Fitting a minibinder to a Rhodospirillales DUF1488 protein

An exposed patch of strands and loops poses a mixed chemical problem: a binder has to cover its nonpolar side chains without leaving nearby charges and backbone groups short of partners. Here the patch belonged to a DUF1488 family protein from Rhodospirillales, and the design was a 90-residue minibinder.

Target sequence: MALTFLNETPVYNPDRETLRMVGIAASGHVVCRVTKPAILACEQVAEASPTQLLEIFSRHRDLFEKTAQQKYLTGGQQPDGSILIGS

Starting binder: QVLFDDDDDENFSPETLIKLAVRAIKEFKKEGYDVKAAADKLANHVVKFNANFDRLDETVDELAKGEEDPIIKYFYELLKKLIKRKRAQQ

Structure prediction before any mutation:
């Protein structure tokens, strides 16, 4: 079953430096986090504020959602069941 | 708003979870899957994840207003039944 997302603004976590988006499949919800470096790499910028990170994310959202969906299908979930995109 | 002071992995609203479930049911319908089975599993998940049944019940009532898709109406009615059942188990 495919992992499905809403078109809602993700939540920024300053301690983790990640944007959190939540998806859902038939088995329940899945927390997905996208790291600041992965977001910055999309547009090859050296630094961005949380607002700028959200703007970059929104322009590349389809890529991140597809990456999360692929990780879900291929066993790329973390031990806690979440999905982490980037390093 | 860009930041939430208390935000972390486990803290998002019942409204968000119910909207996600409805979106997933609609996607499964478009793909020809067994939408009733999916609705059953997702309704149980929503109720299992949420402990505040008063808030959940109010959220379901608000989101169900004006809904005309039979499978989504079934999903909301199932949520209402599950909430009532969980309250009775208290």
């Amino acid at each position: 079953m495919a992992l499905t997302f809403l078109n809602e603004t993700p939540v920024y976590n300053p301690d983790r430096e990640t944007l959190r988006m939540v998806g859902i499949a038939a088995s329940g919800h899945v927390v997905c986090r996208v790291t600041k470096p992965a977001i910055l790499a999309c547009e090859q910028v050296a630094e961005a504020s949380p607002t700028q990170l959200l703007e970059i994310f929104s322009r590349h959202r389809d890529l991140f959602e597809k990456t999360a969906q692929q990780k879900y299908l291929t066993g790329g979930q973390q031990p806690d069941g979440s999905i982490l995109i980037g390093s | 708003q860009v930041l939430f002071d208390d935000d972390d992995d486990e803290n998002f609203s019942p409204e968000t979870l119910i909207k996600l479930a409805v979106r997933a049911i609609k996607e499964f319908k478009k793909e020809g899957y067994d939408v009733k089975a999916a609705a059953d599993k997702l309704a149980n998940h929503v109720v299992k994840f949420n402990a505040n049944f008063d808030r959940l019940d109010e959220t379901v009532d608000e989101l169900a207003k004006g809904e005309e898709d039979p499978i989504i109406k079934y999903f909301y009615e199932l949520l209402k039944k599950l909430i009532k059942r969980k309250r009775a188990q208290q």

All structures and effects on binding were computed, from a model's assessment of the interface, and none was measured. In each trial, a script made one or two substitutions in the best design so far.

1. With Tyr33 to Ile and Phe49 to Ile, the binder was predicted to bind less strongly. Position 33 lay in a binder loop and position 49 in its second helix, and each traded an aromatic ring for a smaller, branched side chain. Neither this variant nor the start could be placed reliably on the target, so contacts offered no explanation. The start was retained.

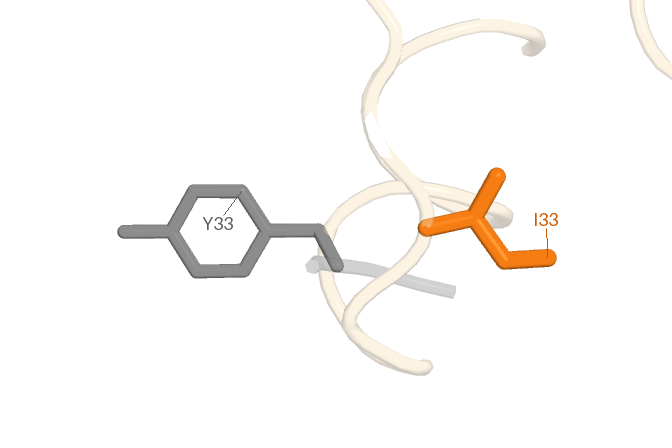
Tyr33 to Ile, with the old binder overlaid on the new pose, the old side chain gray and the new orange; target residues, blue elsewhere, are too distant to appear. Dashes in these pictures mark polar contacts in a single prediction; the discussion ignores those that don't recur across predictions.

2. Versus the starting design, the Leu20 to Gln variant was probably the weaker binder. The substitution put a polar amide in place of a hydrocarbon on the first helix. The binding mode again remained uncertain, leaving the cause open, and Leu20 stayed.

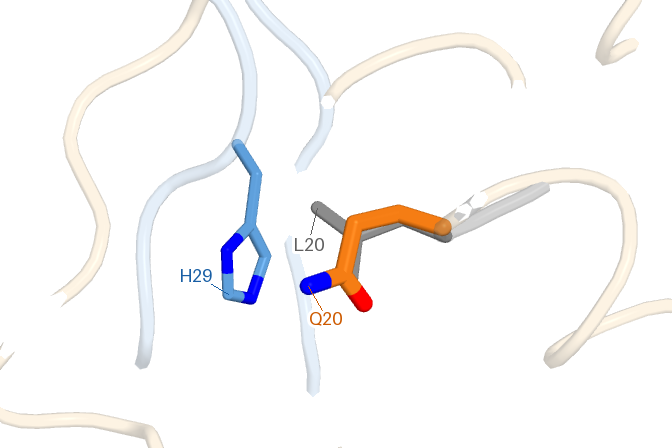
Leu20 to Gln near target His29, with the old binder overlaid on the new pose.

3. For Phe4 to Tyr with Lys19 to Arg, predicted affinity went up. A well-defined complex emerged, in which loop residue Tyr4 rested against target Tyr12, while Arg19, on the first helix, lay against target Leu6 and formed a salt bridge with target Glu8. Arginine's long reach and broad charged tip may have suited that pairing, though neither substitution was tested alone. Both were carried forward.

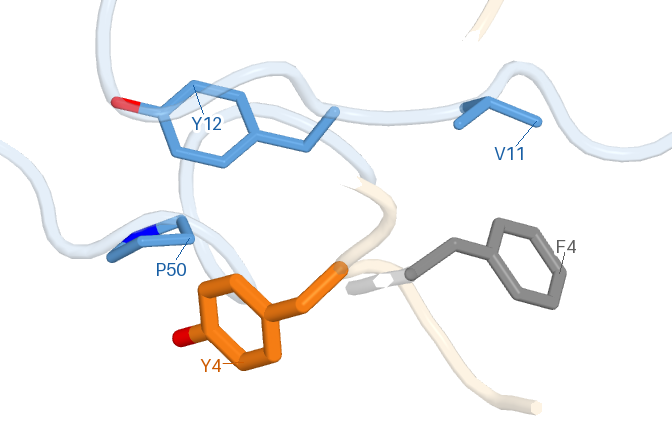
Phe4 to Tyr, with target Val11, Tyr12 and Pro50.

4. The expected effect of Phe49 to Leu on affinity was strongly detrimental. The ring had leaned on target His29, and without it the binder had no dependable placement. Leucine is hydrophobic too, so a flat aromatic face was plausibly what mattered, consistent with the loss when isoleucine was tried in trial 1. Phe49 stayed.

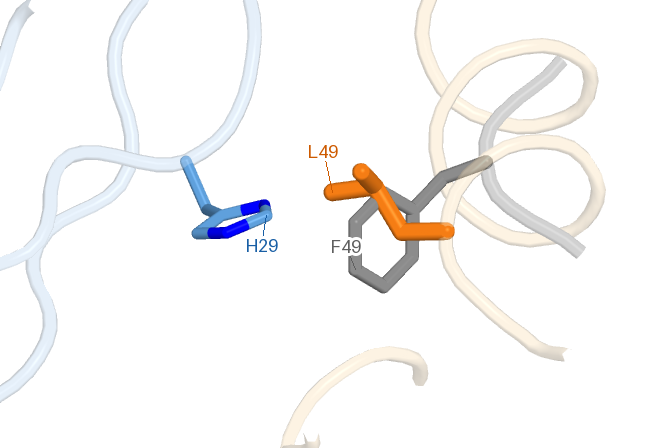
Phe49 to Leu beside target His29.

5. Bearing Asp8 to Asn and Phe12 to Pro, the binder was predicted to bind far more strongly. In the loop before the first helix, Asp8 had only grazed target Arg20, whereas Asn8 hydrogen-bonded to it through its backbone. Pro12 covered target Val22 and His29, as phenylalanine had. Binder Asp7 gained a salt bridge to target Arg20 and binder Asp9 engaged target Asn13 and Arg33, while binder Leu3 and Tyr4 left target Tyr12. Proline restricts the backbone and may have helped present the acidic loop to the arginines, but the credit belonged to the pair. Both were kept.

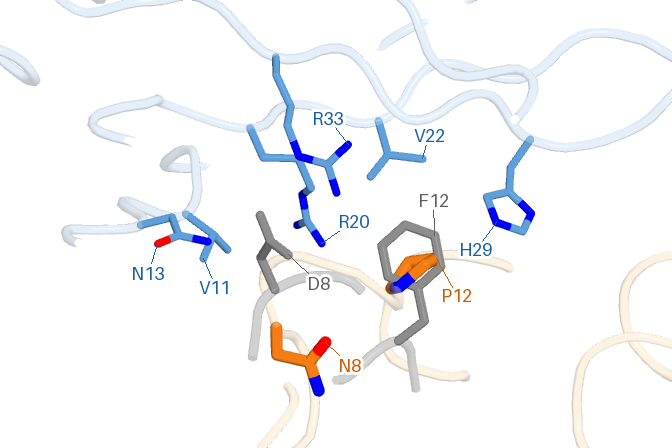
Phe12 to Pro and Asp8 to Asn, with target Asn13, Arg20, Val22, His29 and Arg33.

6. Against the best design so far, the Ala24 to Leu variant was predicted to be the stronger binder. On the first helix, alanine had scarcely reached target Thr4 and Ile24. Leucine settled against target Ile24 and Ala25, and binder Tyr33 gained contact with target Met1. The larger nonpolar side chain probably filled spare room, and it was adopted.

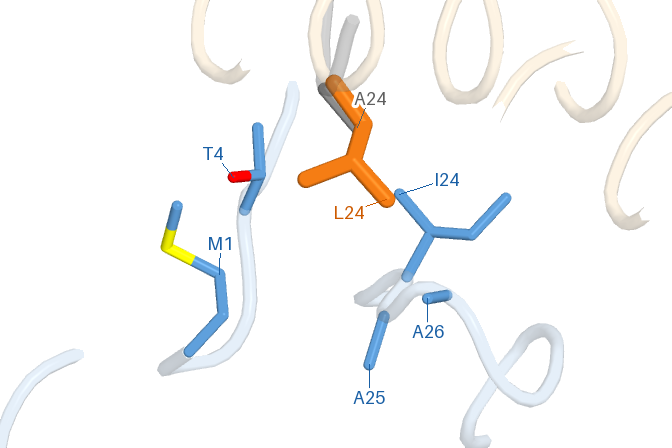
Ala24 to Leu among target Met1, Thr4, Ile24, Ala25 and Ala26.

7. For Leu3 to Gln with Glu10 to Asn, both in the binder's leading loop, predicted affinity fell sharply. Leu3 had lacked a consistent partner, while Gln3 made a backbone-to-backbone hydrogen bond with target Tyr12. Position 10 exchanged salt bridges with target Arg16 and Arg33 for hydrogen bonds to target His29 and Arg33. Losing a negative charge beside the arginines may have outweighed the new bonds. Neither substitution was kept.

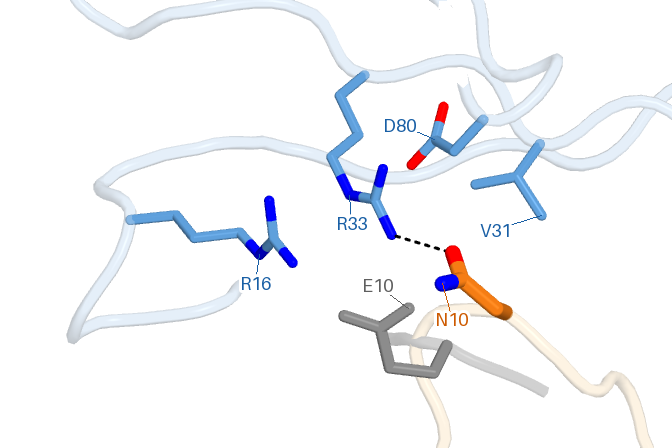
Glu10 to Asn, with target Arg16, Val31, Arg33 and Asp80.

8. The modelled effect of Arg23 to Lys on affinity was beneficial. On the first helix, lysine preserved the contact with target Thr4 and the hydrogen bond to the backbone of target Phe5, but gave up target Leu6. The salt bridge from binder Arg19 to target Glu8, which had lapsed, returned. The slimmer lysine perhaps left its neighbour more room, and it was carried forward.

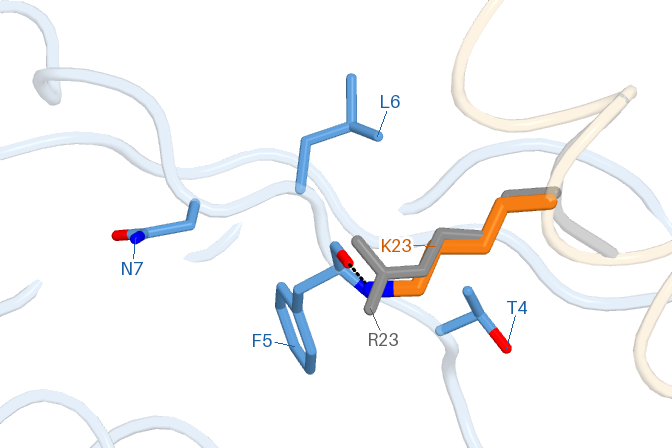
Arg23 to Lys alongside target Thr4, Phe5, Leu6 and Asn7.

9. Carrying Leu17 to Asn and His45 to Arg, the binder was expected to bind much less strongly. Leu17, on the first helix, had touched target His29. His45, on the second, had sat against target Gly28 and hydrogen-bonded to both the backbone and side chain of His29. The variant could not be positioned reliably, suggesting that one or both substitutions disrupted the fit around that histidine. Both were dropped.

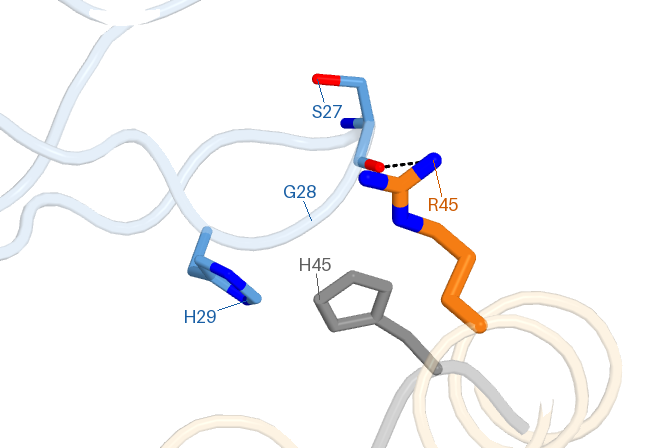
His45 to Arg, with target Ser27, Gly28 and His29.

10. Versus the best design so far, the variant with Tyr4 to Phe and Ala21 to Thr was modelled as much the weaker binder. Tyr4 had no lasting contact, whereas Phe4 lay against target Tyr12 and Pro14. Position 21, on the first helix, only brushed target Ile24 either way. Binder Val2 reached target Pro50, Thr51 and Leu54, but binder residues 7 to 9 lost contacts with target Arg20 and Asn13. This was apparently a poor exchange, and the pair was discarded.

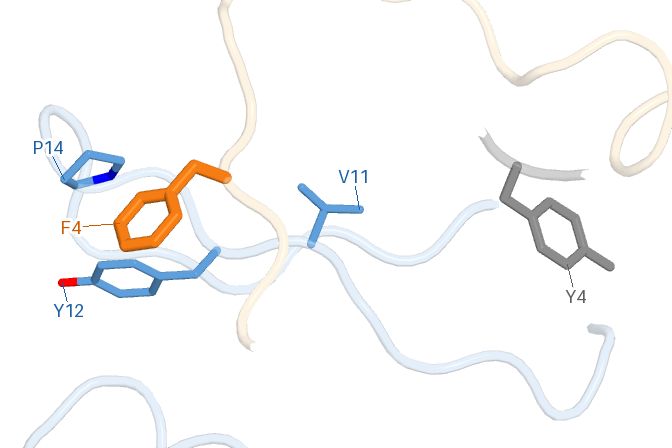
Tyr4 to Phe near target Val11, Tyr12 and Pro14, with the old binder overlaid on the new pose.

11. For Glu10 to Asn alone, predicted affinity went down. By then Glu10 only skimmed the target's arginines and Val31, while Asn10 again hydrogen-bonded to target His29 and Arg33. The binder's N-terminus gained contacts, but its Asp7 lost the salt bridge to target Arg20 and its Asp9 no longer nestled against target Asn13. Even a loosely engaged glutamate may have helped position the loop, and Glu10 stayed.

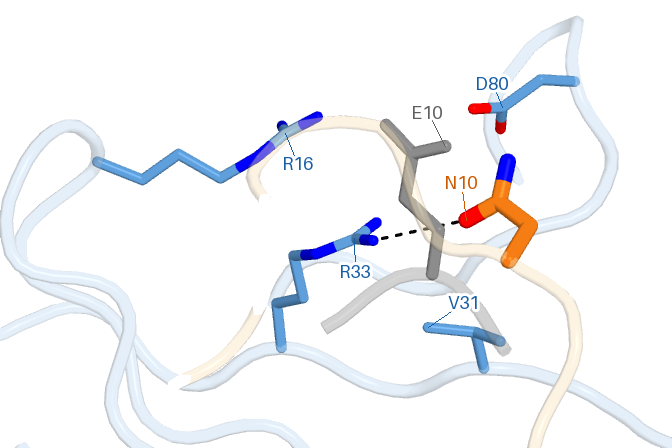
Glu10 to Asn amid target Arg16, Val31, Arg33 and Asp80.

12. The computed effect of Glu10 to Asp with Glu27 to Gln was detrimental to affinity. Asp10 formed a salt bridge with target Arg33 and a backbone hydrogen bond to target Arg20, but binder Asp9 lost its own backbone bond to Arg33. On the first helix, Gln27 kept the hydrogen bond to target Thr4 without the close packing. Charge alone may not have sufficed at position 10, although either substitution could have been responsible. Neither was retained.

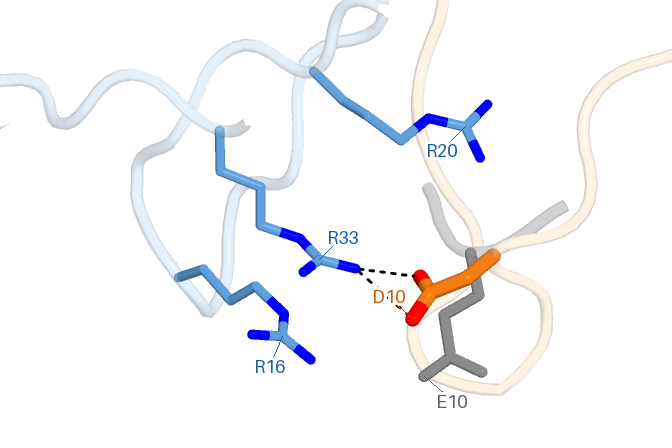
Glu10 to Asp, with target Arg16, Arg20 and Arg33.

13. With Tyr33 to Phe and Leu42 to Ala, the binder was predicted to bind far less strongly. Loop position 33 lost its hold on target Met1, and position 42, on the second helix, no longer reached target Ile24. The binder shifted, gaining contacts through Val2 while shedding others at residues 7 to 9. Reduced nonpolar coverage was a likely cause, and both substitutions were rejected.

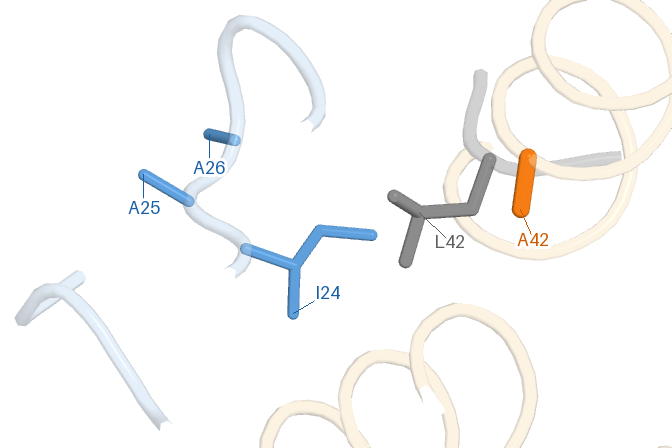
Leu42 to Ala near target Ile24, Ala25 and Ala26.

14. Compared with the best design so far, the Phe28 to Trp variant was expected to be the weaker binder. Either ring, on the first helix, met target Met1 and Ala26. With tryptophan, however, binder Asp7 and Asp9 lost interactions with target Arg20, Asn13 and Arg33. The extra bulk may have disturbed the fit at a distance, and Phe28 stayed.

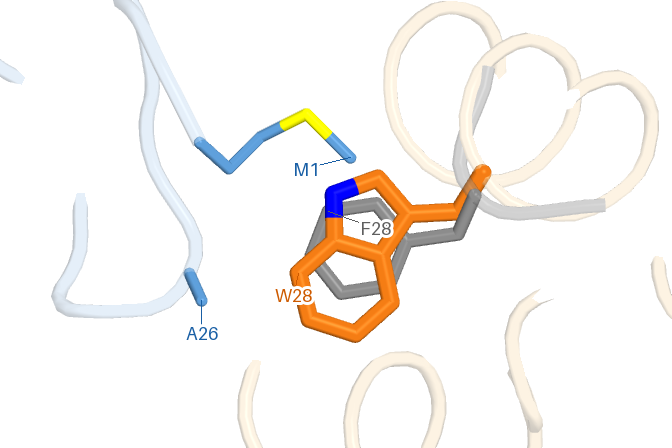
Phe28 to Trp beside target Met1 and Ala26.

15. For Leu20 to Ile with Leu24 to Gln, predicted affinity dropped steeply. Ile20 retained leucine's contacts with target Phe5, Leu6, Val22 and Ile24, adding Thr4 and Gly23. Gln24 left target Ala25 and hydrogen-bonded to target Thr4 and the backbones of Ala2 and Ile24, while binder Glu27 parted from Thr4. Burying an amide costs it its bonds to water, which the new contacts may not have repaid. Isoleucine also suits helices less well than leucine. Both leucines were retained.

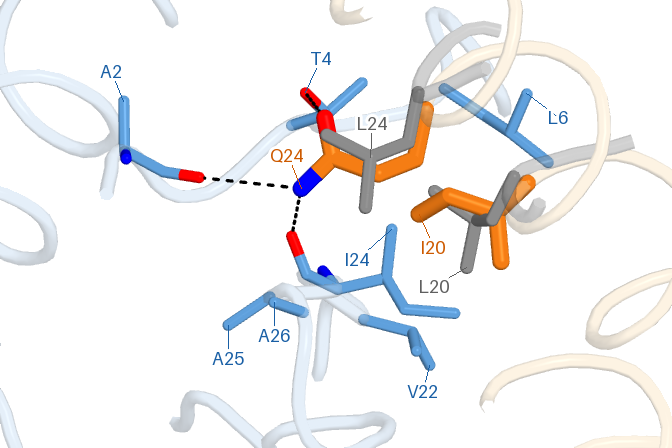
Leu20 to Ile and Leu24 to Gln, with target Ala2, Thr4, Leu6, Val22, Ile24 and Ala25.

16. From Tyr4 to Lys, no appreciable effect on affinity was expected. Neither side chain held a persistent contact with the target, which probably explained why this loop position tolerated a charge. Tyr4 remained.

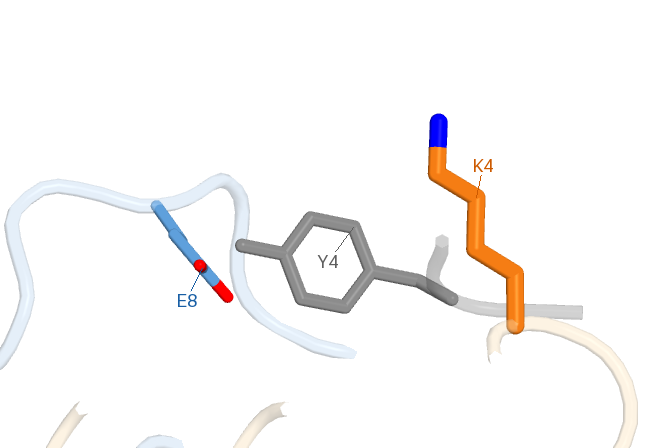
Tyr4 to Lys, with target Glu8.

17. Bearing Glu27 to Lys, the binder was predicted to bind with about the same strength. Glutamate had rested on target Thr4 and hydrogen-bonded to it, whereas lysine made only glancing contact with target Ala2 and Thr4. That hydrogen bond seemed to be worth little, perhaps because water could replace it. Glu27 remained.

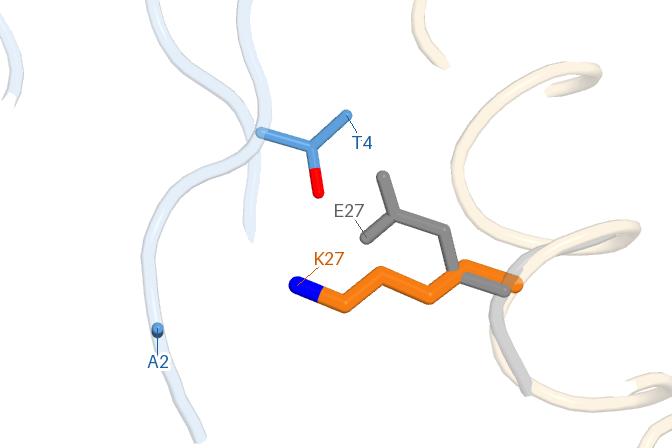
Glu27 to Lys near target Ala2 and Thr4.

18. Versus the best design so far, the variant with Asn11 to Thr and Arg19 to Lys was computed to be the weaker binder. Loop position 11 lost its faint contact with target Arg20. Lys19 still lay against target Leu6 but did not bridge to Glu8. Binder Val2 again gained contacts as residues 7 to 9 lost some. The missing salt bridge plausibly contributed, though its share was not isolated, and neither substitution was kept.

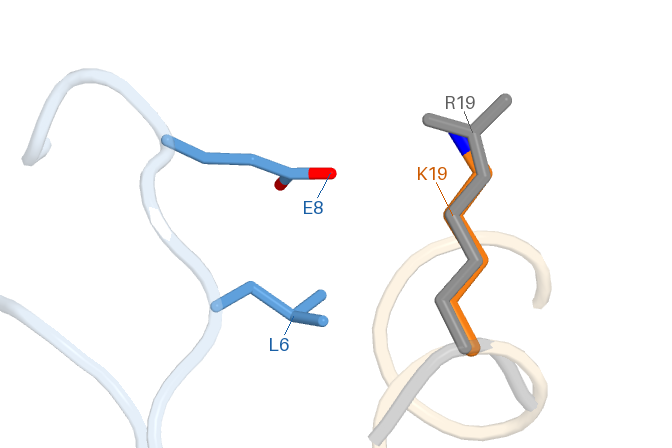
Arg19 to Lys, with target Leu6 and Glu8.

The best design overall came from trial 8. It combined Phe4 to Tyr, Asp8 to Asn, Phe12 to Pro, Lys19 to Arg, Arg23 to Lys and Ala24 to Leu. Its interface was modelled with confidence, and it was predicted to bind far better than the start.

Final binder: QVLYDDDNDENPSPETLIRLAVKLIKEFKKEGYDVKAAADKLANHVVKFNANFDRLDETVDELAKGEEDPIIKYFYELLKKLIKRKRAQQ

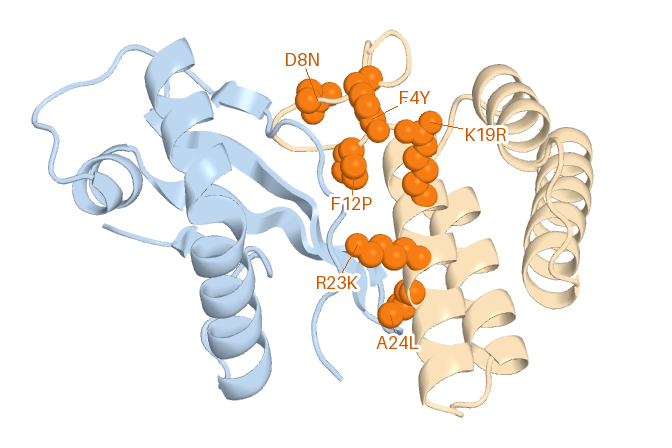
The whole final complex, with the target pale blue, the binder pale orange and side chains that differ from the start as orange spheres.

For this target, the predictions favored a nonpolar centre: leucines at binder positions 20, 24 and 42 around target Ile24, with Phe28 and Tyr33 against target Met1. They also favored surrounding target His29 with Pro12, Leu17, a hydrogen-bonding His45 and an aromatic Phe49. At the polar margins, the preferred design set an acidic loop (Asp7, Asn8, Asp9 and Glu10) against target Asn13, Arg16, Arg20 and Arg33, with Arg19 reaching target Glu8 and Lys23 bonding to the backbone of target Phe5. Binder positions 4 and 27 each tolerated lysine.

The predictions disfavored leucine at position 49, tryptophan at 28 and asparagine at 10. Variants that made the central leucines smaller or polar also fared worse, though several carried a second substitution. Added contacts were no guarantee of better predicted binding: designs that engaged the binder's N-terminal tip while loosening its acidic loop consistently came out behind.